Reading a nanobody interface on a Selenomonas PF13711 domain, one edit at a time

The target is a PF13711 domain protein from Selenomonas, and the chain shown may be a single domain of it. The site poses a mixed chemical problem. One side is a helix that presents Lys76, Glu77, Ser78, Val80, Tyr81, Tyr84 and Gln85, so a negative charge sits close to greasy and aromatic side chains. Facing it are loops with Asp24, Glu25, Pro26, Val27, Ile45, Pro46 and Pro47, with Trp44 and Ile52 on nearby strands and Leu90 at the chain's end. A binder has to cover the nonpolar parts while giving the charged and polar groups suitable partners.

Target sequence: MVKSLPTWGELFGYRLFFWSNENDEPVHIHVCKGVPTPNATKIWIPPTGNPIVAHNHSGIPTKDLNRLLKGIAANKESIVYSWYQHFGRL

The binder is a nanobody, a single antibody domain that reaches its target mainly through three loops, CDR1, CDR2 and CDR3. Residues are numbered sequentially along each chain, not by an antibody scheme.

Starting binder sequence: QVQLQESGGGLVQPGGSLRLSCAASGRTSGIYLMSWFRQAPGKEREFVAVALVLSGNTFYADSVQGRFTVSRDDAKNTVYLQMNSLKPEDTAVYYCAILKPAGPLYYKAYWGQGTQVTVSS

This is the structural model for those sequences.
């Protein structure tokens, strides 16, 4: 089982976090309410443009998901820094 | 492509100061962040400091907080590391790194060759 790494933070009552998996995936962040689960919603953080929903298997309601996407976009630099800080890719 | 060249390393006594420079040349557009890492003999490379390009925010490793300051000169495409109150445990090769876009979804890190800092009496 992949363990969660440090929480980046919280937005609108949702926890934003990374898994400990060190695959060569593009930068992304997971979103959940409460305890992280394997189906936690996954959001790509591309270098240009808006965040992209990879999947929403945890079923975050559309209204909340839209607010989360805006919040993630506003915090993009901090999220990308945290990704590379935790995975040692800086 | 982008190239990084560090300078400013040297030998200094405990309590002294040094200022490191890292000049970026070549394809410097799109730099997302500029950072410093260090590696002491027999140890893994560790994060020291970062400057985020868009916001201007800076962050530091706990071990250097309050003693080191990272800054940028946009006109020269250069990032600096001001190191004050140096201790023997700061002895390391210091590396500059930058993060740039690499296609639609990826980022790529570029690294300099390193500059030696030695703190000893």
């Amino acid at each position: 089982m992949v363990k969660s790494l440090p929480t980046w933070g919280e937005l609108f009552g949702y926890r934003l976090f990374f898994w400990s998996n060190e695959n060569d995936e593009p930068v992304h962040i997971h979103v959940c309410k409460g305890v992280p689960t394997p189906n936690a919603t996954k959001i790509w953080i591309p270098p240009t443009g808006n965040p992209i929903v990879a999947h929403n298997h945890s079923g975050i309601p559309t209204k909340d998901l839209n607010r989360l996407l805006k919040g993630i976009a506003a915090n993009k630099e901090s999220i990308v820094y945290s990704w590379y800080q935790h995975f040692g890719r800086l | 492509q982008v190239q990084l060249q560090e300078s400013g390393g040297g030998l200094v006594q405990p309590g002294g100061s040094l200022r490191l420079s890292c000049a970026a040349s070549g394809r410097t557009s799109g730099i997302y962040l500029m950072s410093w890492f260090r590696q002491a003999p027999g140890k893994e490379r560790e994060f020291v400091a970062v400057a985020l390009v868009l916001s201007g925010n800076t962050f530091y490793a706990d071990s250097v907080q309050g003693r080191f300051t990272v800054s940028r000169d946009d006109a020269k495409n250069t990032v600096y590391l001001q190191m004050n109150s140096l201790k023997p445990e700061d002895t390391a090769v210091y590396y500059c790194a930058i993060l740039k876009p690499a296609g639609p979804l990826y980022y790529k890190a570029y690294w300099g060759q390193g500059t030696q800092v030695t703190v000893s009496s």

In the starting model, CDR2 lies along the helix. Binder Val53, Leu54 and Ser55 hydrogen-bond to target Glu77 through their backbones, Ser55 adds a side-chain hydrogen bond, and Val50, Leu52 and Phe59 pack on target Tyr81. CDR1 contributes Tyr32 and Leu33. CDR3 spans the loops, with Tyr107 at its center. Each variant below is compared with the baseline, meaning the best design so far. All the structures and binding outcomes here are computed; none has been measured.

The first variant is L52F/Y106I/Y107K, with one edit in CDR2 and two in CDR3. Predicted binding outlook: likely negative, so the baseline stays. In the baseline, Tyr107 packs on target Val27, Pro46, Pro47, Val80 and Tyr84, and its side chain hydrogen-bonds to the backbone of Ile45 and Pro46. Lys107 keeps only faint contact with a few of these. Ile106 loses the hydrogen bond that Tyr106 makes to the backbone of Asp24, while Phe52 still packs on the helix. The whole binder also shifts. A plausible reason is that lysine's flexible, charged chain is a poor stand-in for an aromatic ring among prolines, though the three edits can't be separated.

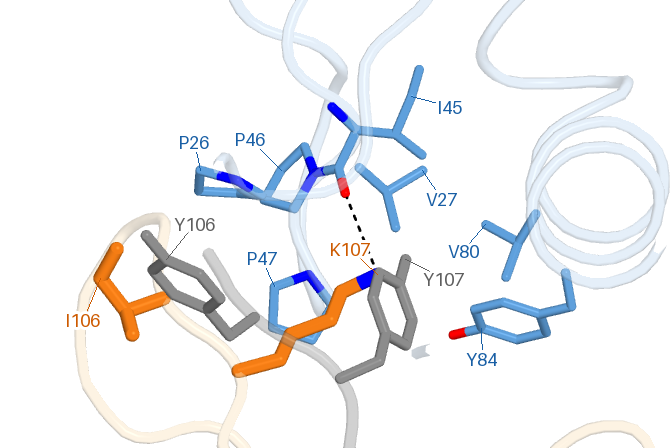
Close-up of Y107K and Y106I, with the old side chains in gray, the new ones in orange, and target residues including Pro26, Pro46, Pro47 and Tyr84 in blue. Here and below, any dashes link polar atoms that lie close in one sampled model; a bond that most other predictions lack is treated as absent in the text.

The next variant is A109D, a single edit near the end of CDR3. Relative to the baseline, it is predicted to make the interaction neither stronger nor weaker, and it is not carried forward. Ala109 has slight contact with target Arg89, whereas Asp109 packs on target Leu90. An acid gains little from touching a nonpolar side chain, which may be why the extra contact brings no predicted benefit.

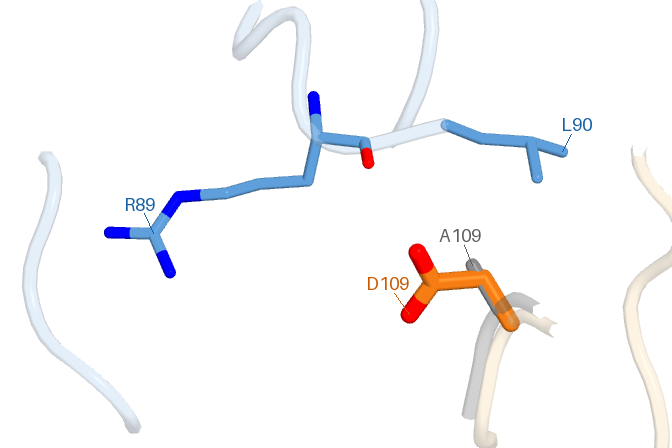
Close-up of A109D beside target Arg89 and Leu90.

Y32L/L54Y/Y107E places one edit in each of the three CDRs. It is predicted to be strongly unfavorable for binding, and the baseline holds. Before the edits, Tyr32 packs on target Lys76, Glu77 and Val80, Leu54 packs on Glu77, and Tyr107 fills the proline-lined pocket. Afterward the model finds no reliable placement for the binder, so there are no new contacts to interpret. Glu107 would bring a negative charge into a largely nonpolar pocket, a likely contributor, but the trio doesn't show which edit matters most.

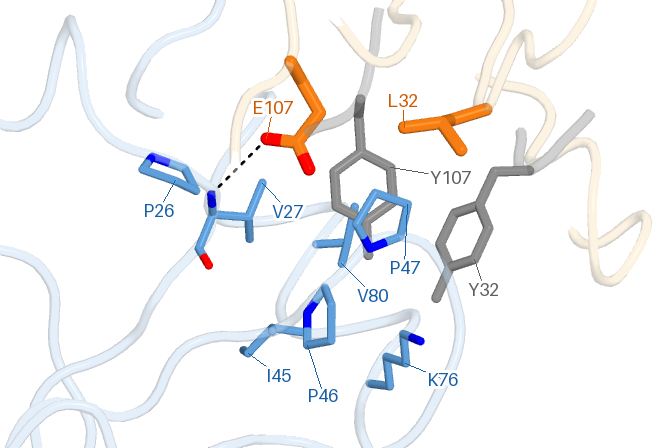
Close-up of Y107E and Y32L near target Val27, Pro46, Pro47, Lys76 and Val80.

Y32E/V50Y/L52V changes CDR1 once and CDR2 twice. Predicted binding outlook: clearly negative, by a wide margin, and the baseline is kept. The three original residues all lie against the helix: Tyr32 on Lys76, Glu77 and Val80, Val50 on Tyr81, and Leu52 on Glu77 and Tyr81. Again the computed placement is too uncertain to read. Tyrosine is much bulkier than valine, so crowding at position 50 is one possible cause among the three edits.

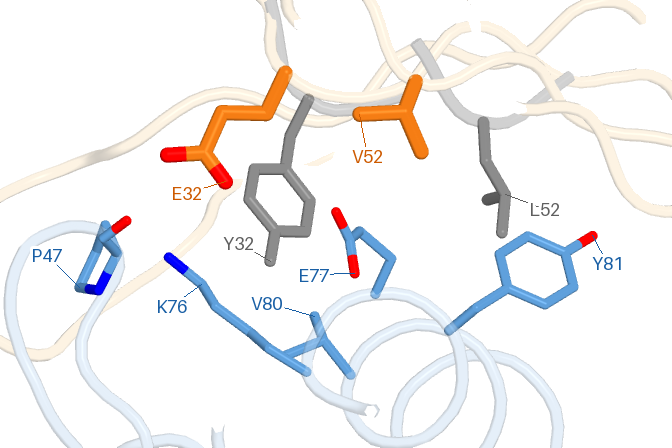
Close-up of Y32E and L52V near target Lys76, Glu77, Val80 and Tyr81.

P104V/Y106R/A109D puts three edits into CDR3. Relative to the baseline, it is predicted to make the interaction stronger, and it becomes the new baseline. Arg106 keeps the side-chain hydrogen bond to the backbone of target Asp24 and the packing on Pro26, though it gives up Tyr106's contact with Glu25. Val104 touches Pro46 and Pro47 as lightly as Pro104 did, and the unedited Leu105 now also packs on target Trp44 and Pro46. A positive charge near Asp24 and Glu25 is a reasonable explanation. A109D alone was predicted neutral, so the gain probably depends on the other two edits, singly or together.

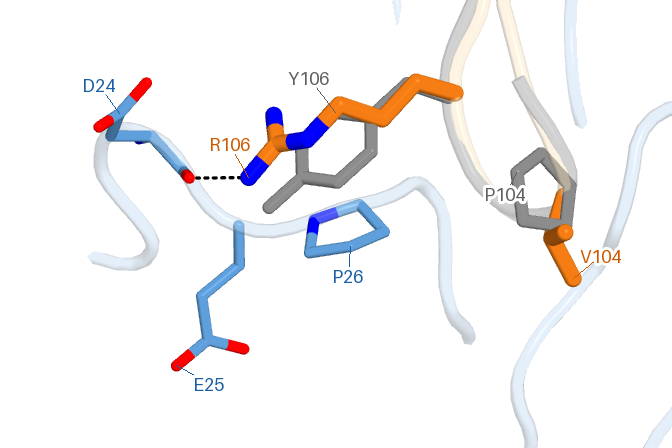
Close-up of Y106R and P104V near target Asp24, Glu25 and Pro26.

Y32G/L52G removes a side chain from CDR1 and another from CDR2. It is predicted to be highly unfavorable for binding, so the baseline is unchanged. In this baseline, Tyr32 packs on target Pro47, Lys76 and Val80, and its side chain hydrogen-bonds to Lys76 and to the backbone of Pro47. Leu52 packs on Glu77 and Tyr81. Glycine has no side chain with which to replace any of this, and the model no longer places the binder reliably. The pair doesn't reveal which loss costs more.

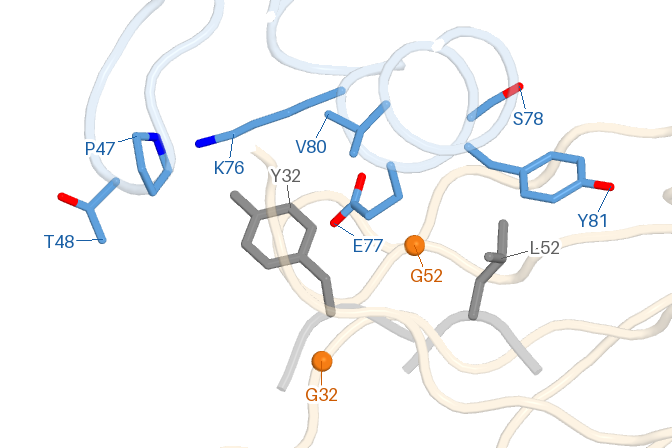
Close-up of Y32G and L52G near target Pro47, Lys76, Glu77, Val80 and Tyr81.

Y32L/L105W pairs an edit in CDR1 with one in CDR3. Predicted binding outlook: likely positive, and this variant becomes the baseline. Leu32 gives up Tyr32's hydrogen bonds but packs on target Glu77 and Val80. Trp105 packs on Pro26, Trp44 and Ile52, where Leu105 had packed on Pro26, Trp44 and Pro46. Tyr107 loses its hydrogen bonds to the backbone of Ile45 and Pro46, so the gain comes despite fewer polar contacts. Tryptophan's broad aromatic surface suits this nonpolar patch and may account for the improvement, but the two edits were not tested apart.

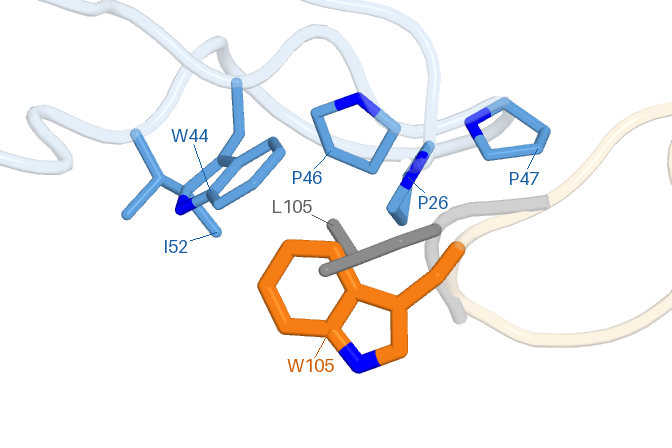
Close-up of L105W near target Pro26, Trp44, Pro46 and Ile52.

L33I/S55N changes one residue in CDR1 and one in CDR2. Relative to the baseline, it is predicted to make the interaction much weaker, and it is set aside. Ile33 still packs on target Tyr81, as Leu33 did. Asn55 keeps the backbone hydrogen bond to Glu77 but loses the one made by the serine side chain, and neighboring Phe59 no longer packs on Tyr81. Tyr107 regains its two hydrogen bonds, yet the prediction remains poor. Losing a polar partner for Glu77 probably hurts, though L33I may contribute too.

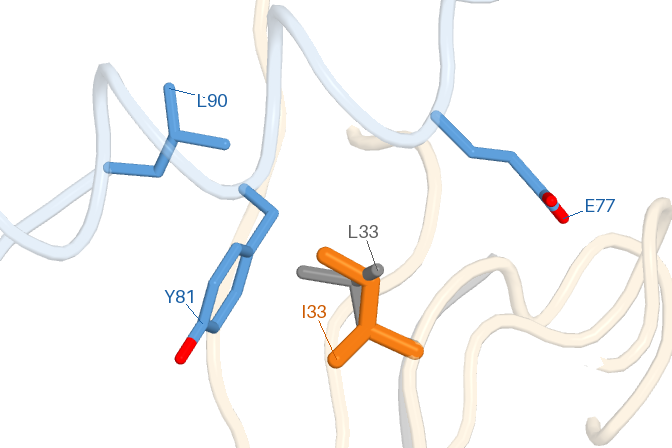
Close-up of L33I near target Glu77, Tyr81 and Leu90.

V50L is a single edit in CDR2. It is predicted to be very unfavorable for binding, and the baseline stays. Both Val50 and Leu50 pack on target Tyr81, and Tyr107 even recovers a hydrogen bond to the backbone of Pro46. The listed contacts therefore don't explain the drop. Leucine is larger than valine, so a tight fit at this position is a possibility, but no more than that.

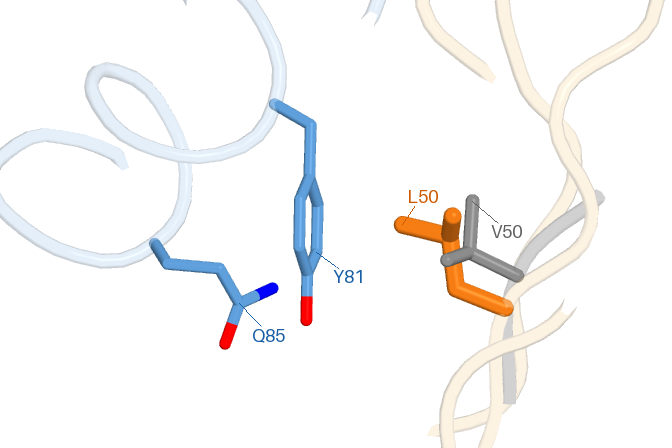
Close-up of V50L near target Tyr81 and Gln85.

F59Y, also in CDR2, adds a hydroxyl group to an aromatic ring. Predicted binding outlook: likely neutral, and the baseline is retained. Phe59 packs on target Tyr81, and Tyr59 does the same. The new hydroxyl finds no partner on the target, which fits a prediction of little change.

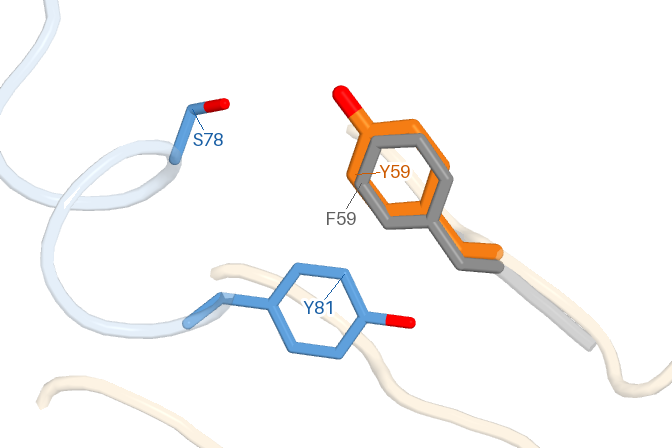
Close-up of F59Y near target Ser78 and Tyr81.

L99I is a single edit at the start of CDR3, exchanging one nonpolar side chain for another of the same composition but different branching. Relative to the baseline, it is predicted to make the interaction much stronger, and it becomes the new baseline. Ile99 packs on target Tyr84 and Leu90, just as Leu99 did; the differences lie around it. Leu33 now reaches Val80, Phe37 packs on Tyr84, and the Arg106 side chain hydrogen-bonds to the backbone of Leu90. In exchange, Phe37, Asp109 and Trp111 lose their packing on Leu90. The change in side-chain shape may let the neighbors settle differently, but the contacts don't fully account for so large an effect.

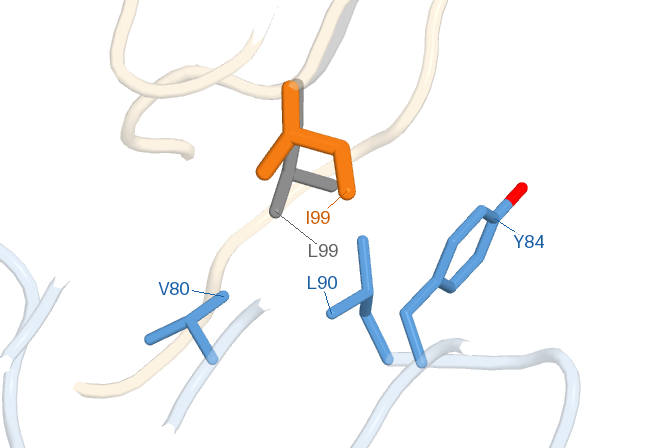
Close-up of L99I near target Val80, Tyr84 and Leu90.

L52S/L54R/I99L edits CDR2 twice and returns position 99 to leucine. It is predicted to be severely unfavorable for binding, so the baseline remains. Leu52 packs on target Glu77 and Ser78, and Leu54 packs on Glu77 while its backbone hydrogen-bonds there. Ser52 and Arg54 each leave only marginal contact with Glu77. Leu99 loses Tyr84 and Leu90, and Leu32 and Leu33 lose packing as well. Serine's small, polar side chain covers less nonpolar surface than leucine, a probable part of the loss, but the share of each edit is unknown.

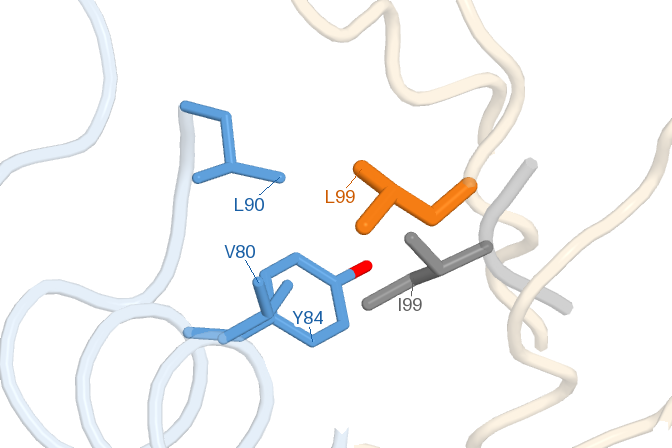
Close-up of I99L near target Val80, Tyr84 and Leu90.

L32R is a single edit in CDR1. Predicted binding outlook: likely negative, and the baseline holds. Leu32 packs on target Glu77 and Val80. Arg32 gives up both and instead makes a side-chain hydrogen bond to the backbone of Pro47, while Leu33 loses its contact with Val80. One hydrogen bond from a charged side chain apparently doesn't make up for the lost nonpolar cover.

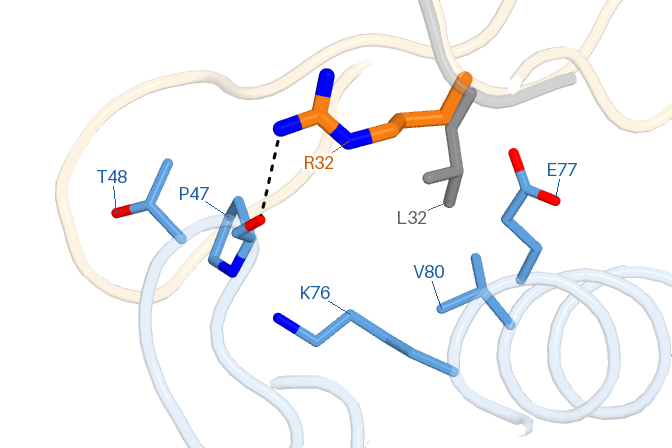
Close-up of L32R near target Pro47, Lys76, Glu77 and Val80.

V50T/Y107H joins an edit in CDR2 to one in CDR3. Relative to the baseline, it is predicted to make the interaction far weaker, and it is not kept. Thr50 still packs on target Tyr81. Tyr107, which in this baseline again hydrogen-bonds to the backbone of Ile45 and Pro46, is replaced by His107, which loses both bonds and the packing on Pro46 and Leu90. His107 does pack on Tyr84 and forms a backbone hydrogen bond to it. Histidine's smaller, more polar ring probably fills the pocket less well, though V50T may share the blame.

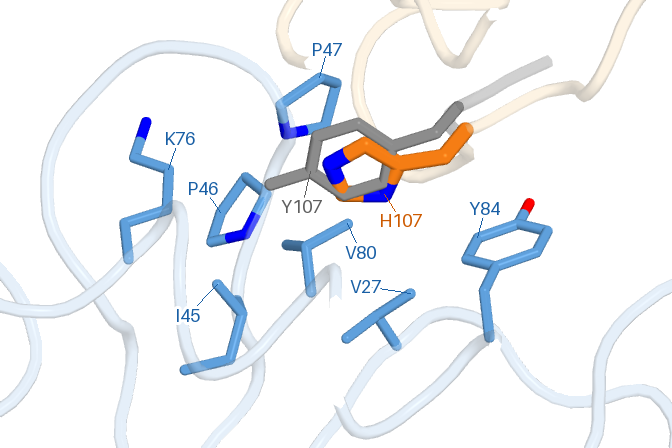
Close-up of Y107H near target Val27, Ile45, Pro46, Pro47, Val80 and Tyr84.

L32F returns to CDR1 with a single edit. It is predicted to be strongly unfavorable for binding, and the baseline is unchanged. Phe32 keeps Leu32's packing on target Glu77 and Val80 and adds Lys76. Meanwhile, Leu33 loses Val80 and Leu52 loses Ser78. The larger ring may disturb its neighbors, but the contacts alone don't explain the size of the drop.

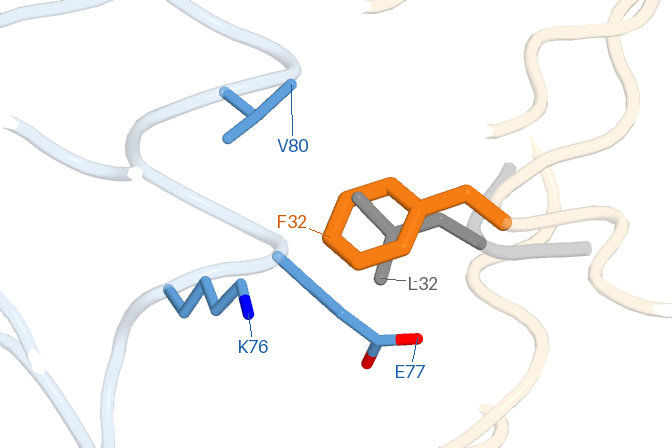
Close-up of L32F near target Lys76, Glu77 and Val80.

L52K/G103F/V104L has one edit in CDR2 and two in CDR3. Predicted binding outlook: likely negative, and the baseline stays. Leu52 packs on target Glu77 and Ser78; Lys52 keeps only Glu77, and no salt bridge appears despite the opposite charges. Phe103 finds no lasting contact, and Leu104 only grazes Pro26. Trp105 gains Pro46, while Phe37 loses Tyr84. Trading nonpolar cover for an unpaired charge may be part of the cost, but the edits came together.

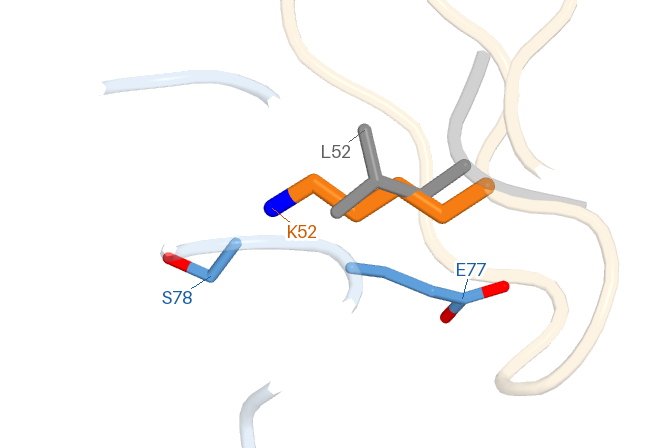
Close-up of L52K near target Glu77 and Ser78.

The best design overall is therefore the L99I variant, which carries Y32L, L99I, P104V, L105W, Y106R and A109D relative to the start. It is predicted to bind far better than the starting design.

Final binder sequence: QVQLQESGGGLVQPGGSLRLSCAASGRTSGILLMSWFRQAPGKEREFVAVALVLSGNTFYADSVQGRFTVSRDDAKNTVYLQMNSLKPEDTAVYYCAIIKPAGVWRYKDYWGQGTQVTVSS

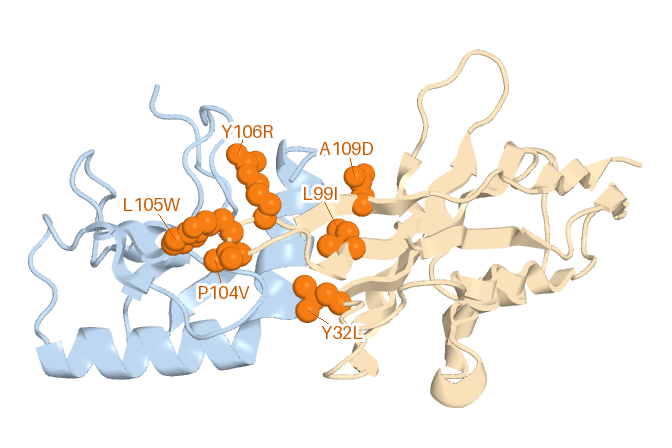
The whole final complex, with the target in pale blue, the binder in pale orange, and the side chains that differ from the start as orange spheres.

In this final model, Arg106 forms a salt bridge with target Asp24, and Asp109 hydrogen-bonds to Tyr84. Taken together, the predictions favor a binder that matches each part of the site. Along the helix, they favor compact nonpolar side chains at positions 32, 33, 50 and 52. At 32, leucine is favored over arginine and phenylalanine, each tested alone. At 50, valine is favored over leucine; threonine and tyrosine appeared only in losing combinations. Every replacement tried for Leu52 also lost, always alongside other edits. Position 59 accepts phenylalanine or tyrosine. Glu77 is best met by the backbones of residues 53 to 55 and the side chain of Ser55, so that segment is worth leaving alone.

Among the loops, position 107 appears to need tyrosine, which combines an aromatic ring with a polar group; lysine, glutamate and histidine there all came in losing combinations. Tryptophan at 105 suits the patch formed by Pro26, Trp44 and Ile52, and arginine at 106 suits the acidic Asp24, although both arrived with other edits. Isoleucine at 99 has the clearest support, since that edit alone brought a large predicted gain. The predictions advise against glycine where side chains cover the helix, against charges in the nonpolar pocket, and against assuming that similar contacts mean similar binding: V50L and L32F kept theirs at the edited position and still fared much worse.